# Nanobody variants against the putative monooxygenase YcnE

The nanobody covers a surface of YcnE, a putative monooxygenase from Acetobacteraceae, where helices lie beside a short loop and a strand, mixing charged side chains with hydrophobic patches. All structures and outcomes here are computed predictions, untested by experiment.

Target sequence: MTEQPITVIATIRVRPDHEKAAIAAIHDCVKASRLEKTNISYQCHRDVSDPAVFVFVERWASPEALSEHETTPHFRAMADVFRTALAEPLHVRITREI

Starting nanobody: AVQLQASGGGFVQPGGSLRLSCAASGFTISEYTMGWFRQAPGKEREFVSYIRRIDGKTYYEDSVKGRFTISRDNSKNTVYLQMNSLRAEDTATYYCAATHLFRLTLDTVDYWGQGTQVTVSS

The two are predicted to dock like this:
């Protein structure tokens, strides 16, 4: 398998009464994820039209890099918060530039 | 609505084979990491196997590696578990599961299917 960068687009919808906790968890995860050797970039943006919606834009060195990221304490900490803070399961697309 | 429908369980003698199927509706299986867990009476549910989203890389619990094979058919939106050389310790209820992540673990499952019983006895 060829190791090539991937771009991750993940969309979440946060429950109104969990926004503060979700944003705090996101900030912590963004900061720590940017320190991973295989992370190229990691951002989370709020939708300009729907304030409950947030979009992660991540670039990773390979599919294996993303798999390793999922084992990290900062990822697991954010996932724990999301179990109660999200109104619906995350939607994730894994992409490459055409 | 999302549904995972597991089937193909049954009674089999040690050394026999079974093929489990998990038909998905409400989502496209290629966008999810799909897999199987099992639970024997009185025990905790344990990981068996998964097939990773996007590239289809497969992973197996050590005790089933070489005997079980996970595969998927995107045209039928179905995941399979081929179980060969079955042993008594493989007796369990088998559950299909899906996650949006690359790794399928008990705490990352987004959707569970109904169980299908596999009984291996002489």

Residues are numbered sequentially along each chain, not by an antibody scheme. Each step makes one or more swaps in the parent sequence, the best nanobody so far.

## Step 1: D107→E

D107→E in CDR3 leaves the modelled interface about level, and the parent sequence stands. The aspartate only grazes target R83, while the longer glutamate forms a backbone hydrogen bond with it, to no evident benefit.

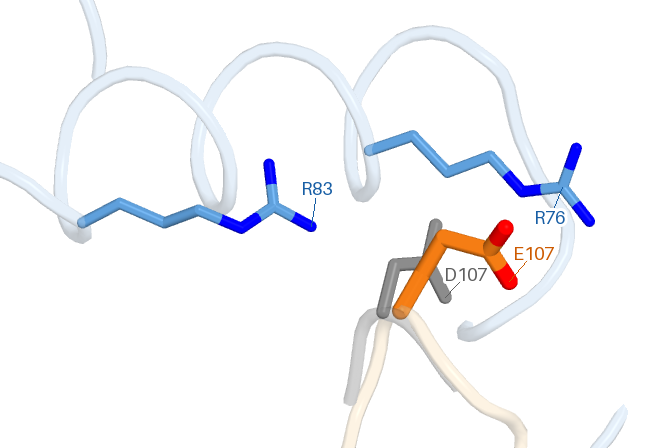
D107→E beside target R76 and R83, with the old side chain gray, the new one orange and target residues blue. Throughout, dashed lines are the polar contacts of just the one model drawn; the description keeps to bonds found in a majority of the models.

## Step 2: R52→Y

With R52→Y in CDR2, the modelled interface deteriorates, so arginine stays. It forms a salt bridge with target E64, which neutral tyrosine cannot replace. That probably explains the decline, although the variant's placement is uncertain.

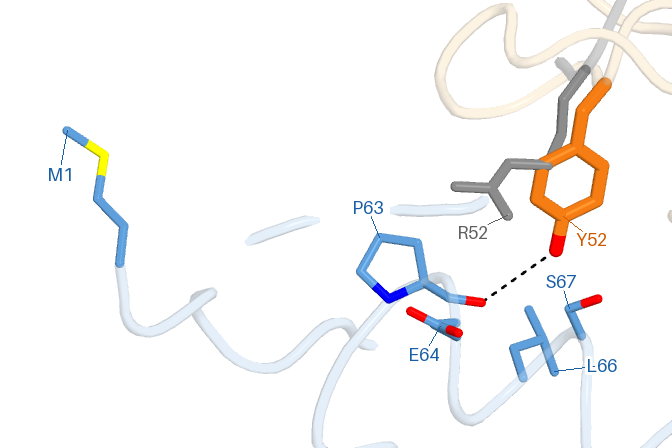
R52→Y with target P63, E64, L66 and S67.

## Step 3: R53→I

The modelled interface deteriorates with R53→I in CDR2, and the swap is dropped. Arginine lies against target V92 and hydrogen-bonds to its backbone. An isoleucine side chain cannot donate that bond, a plausible cost, but its own contacts are unresolved.

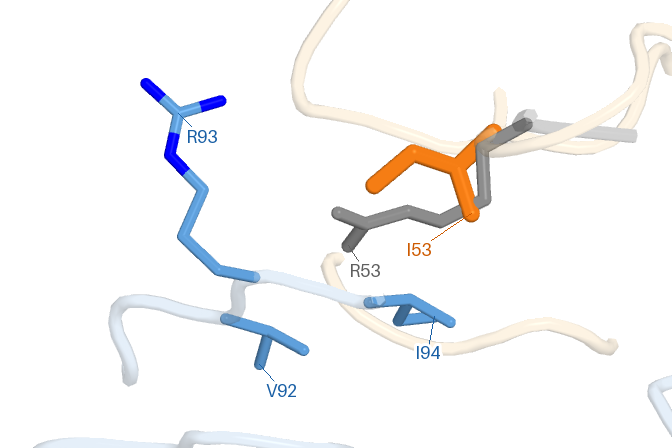
R53→I near target V92, R93 and I94.

## Step 4: R53→Y and H100→V

Pairing R53→Y in CDR2 with H100→V in CDR3 makes little difference to the modelled interface, and neither is kept. Both original residues touch target V92, and the histidine also meets target L90. The variant has no reliable placement, so contacts cannot show whether the swaps are harmless or offset each other.

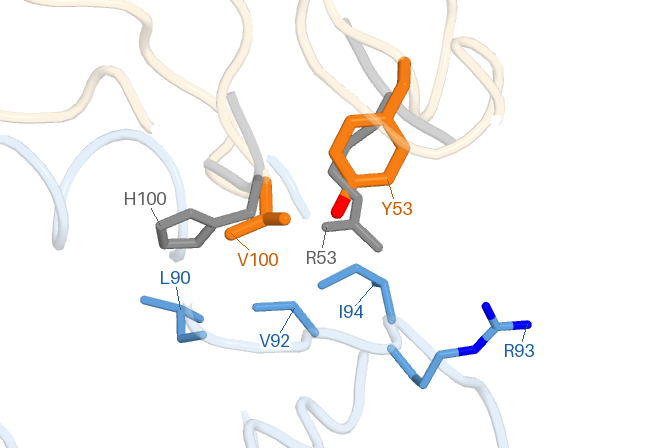
R53→Y and H100→V with target L90, V92, R93 and I94.

## Step 5: D55→F

After D55→F in CDR2, the modelled interface deteriorates and the parent sequence is retained. Aspartate just brushes target P63. A bulky ring may fit this edge poorly, but the prediction is too uncertain to show a cause.

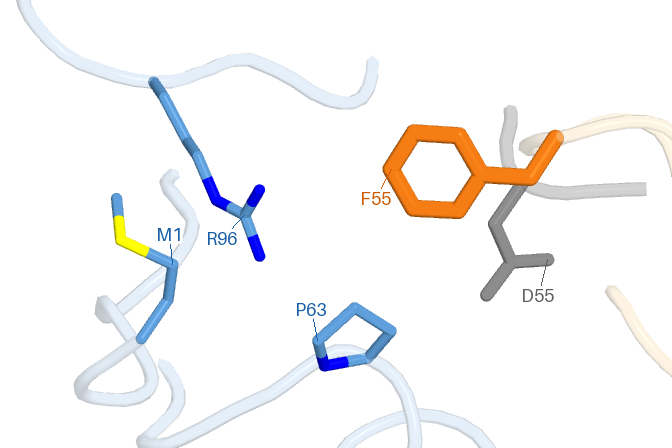
D55→F near target M1, P63 and R96.

## Step 6: H100→S

H100→S in CDR3 improves the modelled interface greatly and enters the parent sequence. Histidine rests against target L90 and V92. Serine keeps the valine contact and hydrogen-bonds to the backbone of target L90, suggesting that a small hydroxyl suits this exposed main chain better than a ring.

The gain comes despite apparent costs. Binder E31 loses its salt bridge to target R93, and binder R53 its packing against target V92. Binder D55 and D107 now sit near like charges, target E64 and D80 respectively. Binder R103, meanwhile, adds packing against target E70.

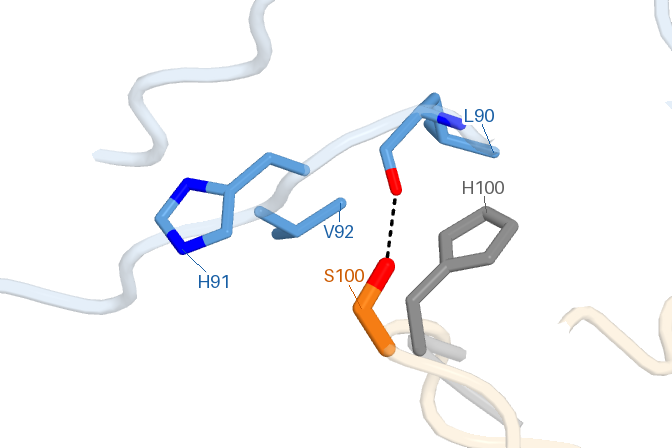
H100→S beside target L90, H91 and V92.

## Step 7: R103→H and D110→L

The CDR3 swaps R103→H and D110→L make the modelled interface deteriorate, and both are discarded. Histidine preserves most of arginine's contacts with target S67, E70 and T71, but lacks the hydrogen bond to the serine's backbone. Leucine touches target P89 as aspartate does, while binder Y111 loses that contact. Either swap could be responsible.

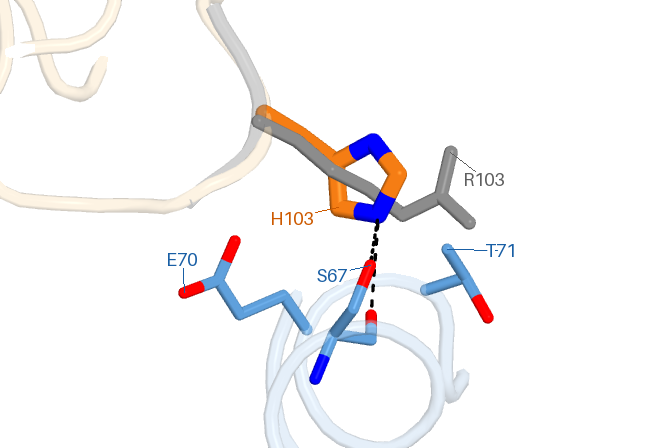
R103→H with target S67, E70 and T71.

## Step 8: R103→K

With R103→K alone, the modelled interface deteriorates sharply, so arginine remains. Lysine retains the backbone hydrogen bond with target E70, but gives up the bonds to target S67 and the packing against target E70 and T71. It also approaches the positive target R76. Although the like-charge pairings of binder D55 and D107 disappear, arginine's broad, hydrogen-bonding guanidinium group seems to matter more.

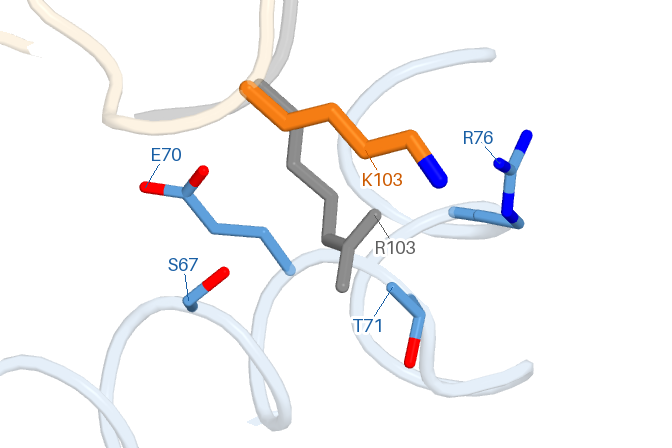
R103→K among target S67, E70, T71 and R76.

## Step 9: L101→R, T105→S and D107→L

Together, L101→R, T105→S and D107→L in CDR3 improve the modelled interface, and all are carried forward. Arginine keeps leucine's contacts with target E70 and F75 and also reaches target L90. Binder position 105 has no stable partner before or after, while binder T108 gains contact with target F75.

At binder position 107, leucine trades a salt bridge with target R83 for packing against target R76 and D80. Removing an acid from beside target D80 may help, but no swap is isolated here.

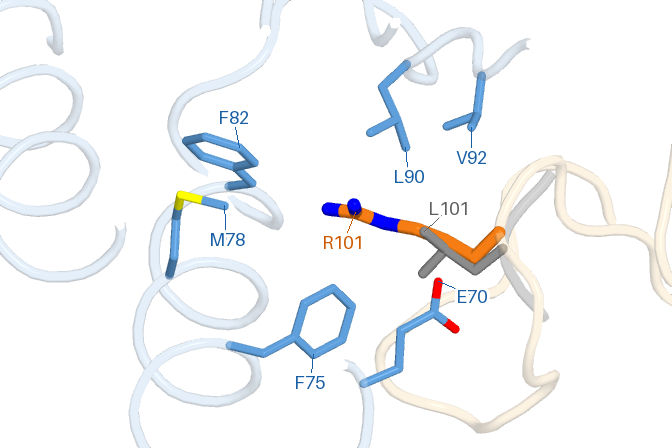
L101→R with target E70, F75, L90 and their neighbours.

## Step 10: R101→D and L107→N

The modelled interface deteriorates severely under R101→D and L107→N, leaving the parent sequence in place. The new contacts cannot be assigned reliably. Aspartate may be repelled by target E70, and polar asparagine may replace leucine poorly against target R76 and D80.

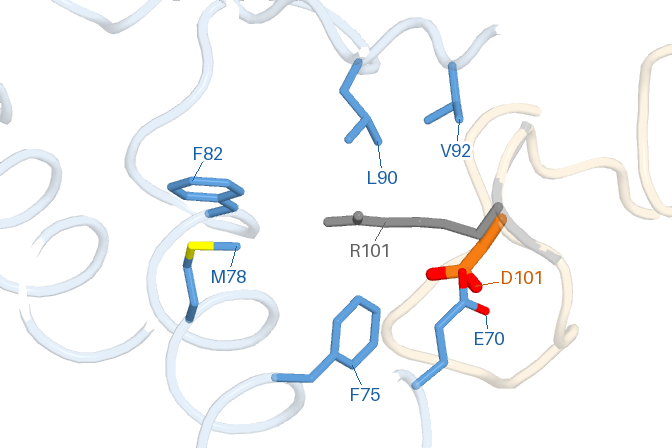
R101→D, laid onto the parent's pose, near target E70, F75 and L90.

## Step 11: E31→K and L107→Y

Combining E31→K in CDR1 with L107→Y in CDR3 brings a large deterioration in the modelled interface, and neither is adopted. The glutamate has no steady partner, whereas the leucine lies against target R76 and D80. Lysine might repel target R93, or tyrosine might crowd the helix, but the variant's position is too uncertain to tell.

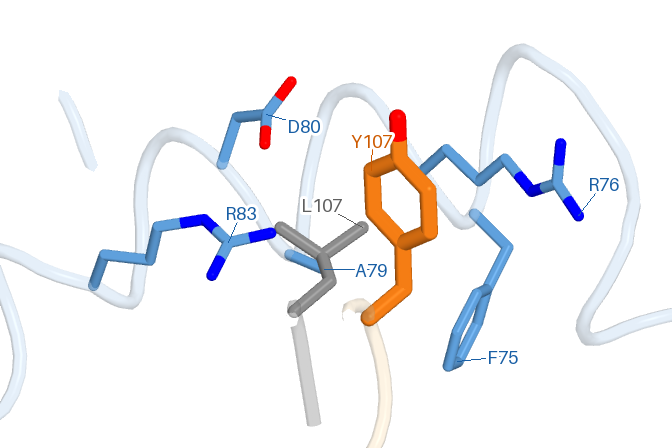
L107→Y beside target R76, A79, D80 and R83.

## Step 12: E31→R and S100→E

When E31→R accompanies S100→E, the modelled interface deteriorates markedly, and the pair is set aside. Binder E31 has no lasting contact to lose, but the serine now hydrogen-bonds to the backbone of both target L90 and V92. Glutamate is longer and lacks a hydroxyl donor, a possible explanation in the absence of a dependable structure.

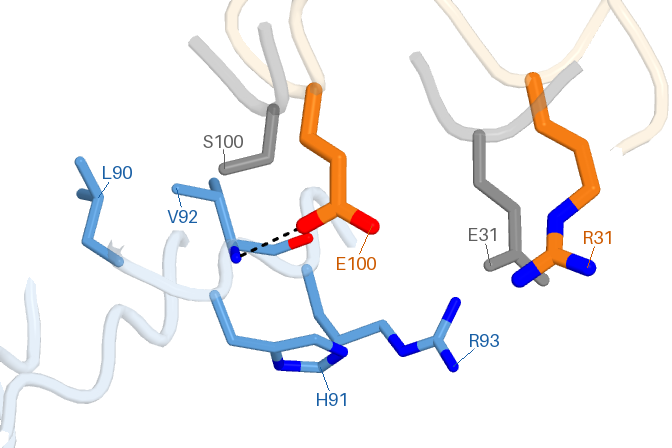
S100→E and E31→R with target L90, H91, V92 and R93.

## Step 13: R101→L and F102→L

With R101→L and F102→L in CDR3, the modelled interface improves, giving a new parent sequence. Binder L101 keeps target E70 and F75 but lets go of target L90. Binder L102 retains phenylalanine's packing against target L66, S67 and I94 and its backbone hydrogen bond with target E70. It no longer reaches target P63, which binder I54 now touches.

Binder R103 and T108 lose packing against target E70 and F75 respectively. The smaller side chains may let the loops settle better, though their contributions cannot be separated.

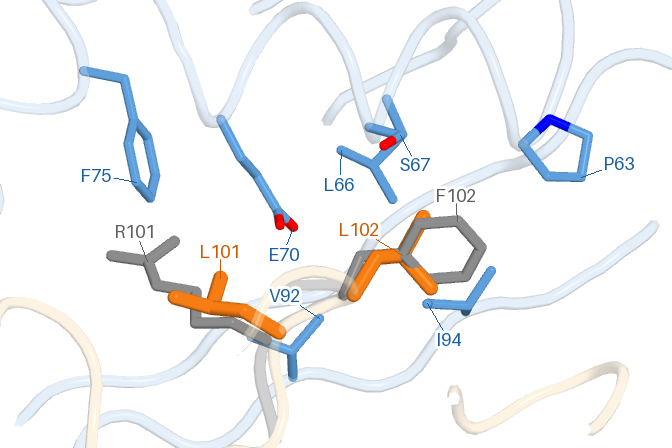
F102→L and R101→L with target P63, L66, S67, E70, F75 and I94.

## Step 14: L101→R, R103→L and Y111→V

The CDR3 swaps L101→R, R103→L and Y111→V cause the modelled interface to deteriorate steeply, and none is retained. No trustworthy arrangement emerges. Arginine at binder position 101 is tolerated in step 9, so suspicion falls more on losing the side-chain hydrogen bonds to target S67 or the tyrosine against target P89.

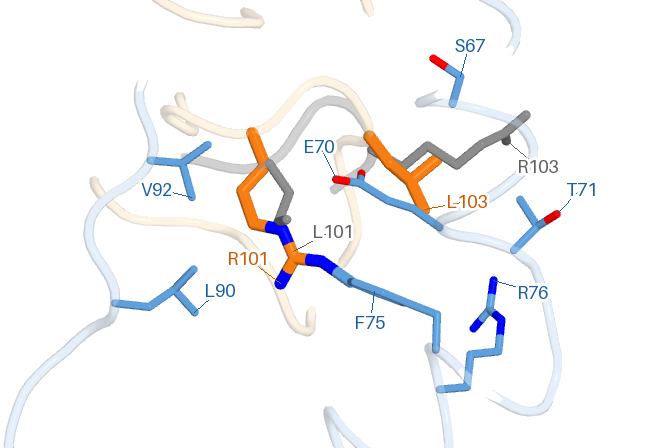
R103→L and L101→R near target S67, E70, T71 and F75.

## Step 15: S100→H and R103→K

The modelled interface deteriorates greatly with S100→H and R103→K, so the parent sequence holds. Histidine touches target L90 and V92 without serine's hydrogen bonds. Lysine keeps only the backbone bond with target E70, losing target S67 and T71. Binder L107 also leaves target R76, A79 and D80, and a restored salt bridge between binder E31 and target R93 does not compensate.

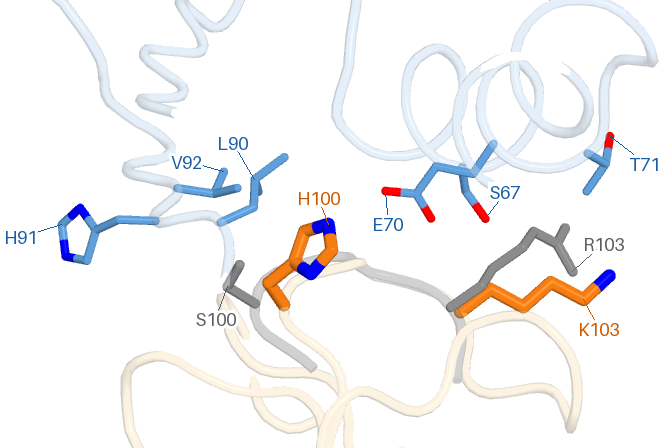
R103→K and S100→H with target S67, E70, T71, L90 and V92.

## Step 16: Y32→P, L101→K and L102→F

Under Y32→P in CDR1 plus L101→K and L102→F in CDR3, the modelled interface deteriorates heavily, and the swaps are dropped. The tyrosine only skims target H91, while the leucines cover target L66, S67, E70, F75 and I94. Proline could distort CDR1, or lysine could sit poorly by target F75, but the variant's contacts are too uncertain to settle this.

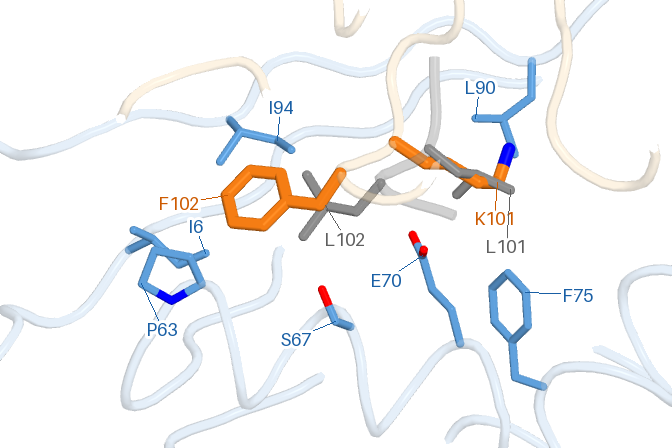
L102→F and L101→K among target P63, S67, E70, F75 and I94.

## The resulting design

The best variant comes from step 13 and carries H100→S, F102→L, T105→S and D107→L. Its modelled interface is confidently predicted and greatly improved over the start.

Final nanobody: AVQLQASGGGFVQPGGSLRLSCAASGFTISEYTMGWFRQAPGKEREFVSYIRRIDGKTYYEDSVKGRFTISRDNSKNTVYLQMNSLRAEDTATYYCAATSLLRLSLLTVDYWGQGTQVTVSS

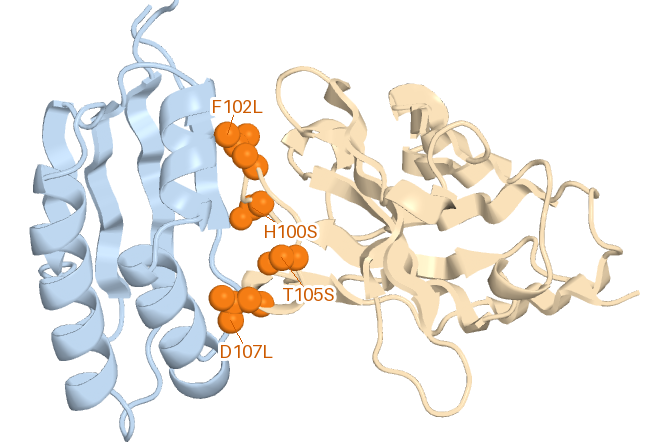
The final complex, with the target pale blue, the binder pale orange and side chains that differ from the start as orange spheres.

## What this target wants from a binder

The predictions favor a CDR3 with hydrogen bonds on both sides of a hydrophobic centre. The clearest preferences are a small hydroxyl at binder position 100, facing the backbone of target L90 and V92, and arginine at 103, engaging target S67 and T71. Between them, leucines at 101 and 102 cover target F75, L66 and I94. Another leucine at 107 lies along target R76, A79, D80 and R83, although all these leucines are supported only by combined swaps.

In CDR2, the predictions favor keeping binder R52, which joins K57 in pairing with target E64, and binder R53, which bonds to the target strand's backbone. Binder I54 covers target P63, while D110 and Y111 in CDR3 meet target P89.

The single swaps to avoid are R103→K, R52→Y, R53→I, D55→F and a return to histidine at 100. Combinations placing an acid at binder position 100 or 101, or asparagine or tyrosine at 107, are also predicted to fare badly.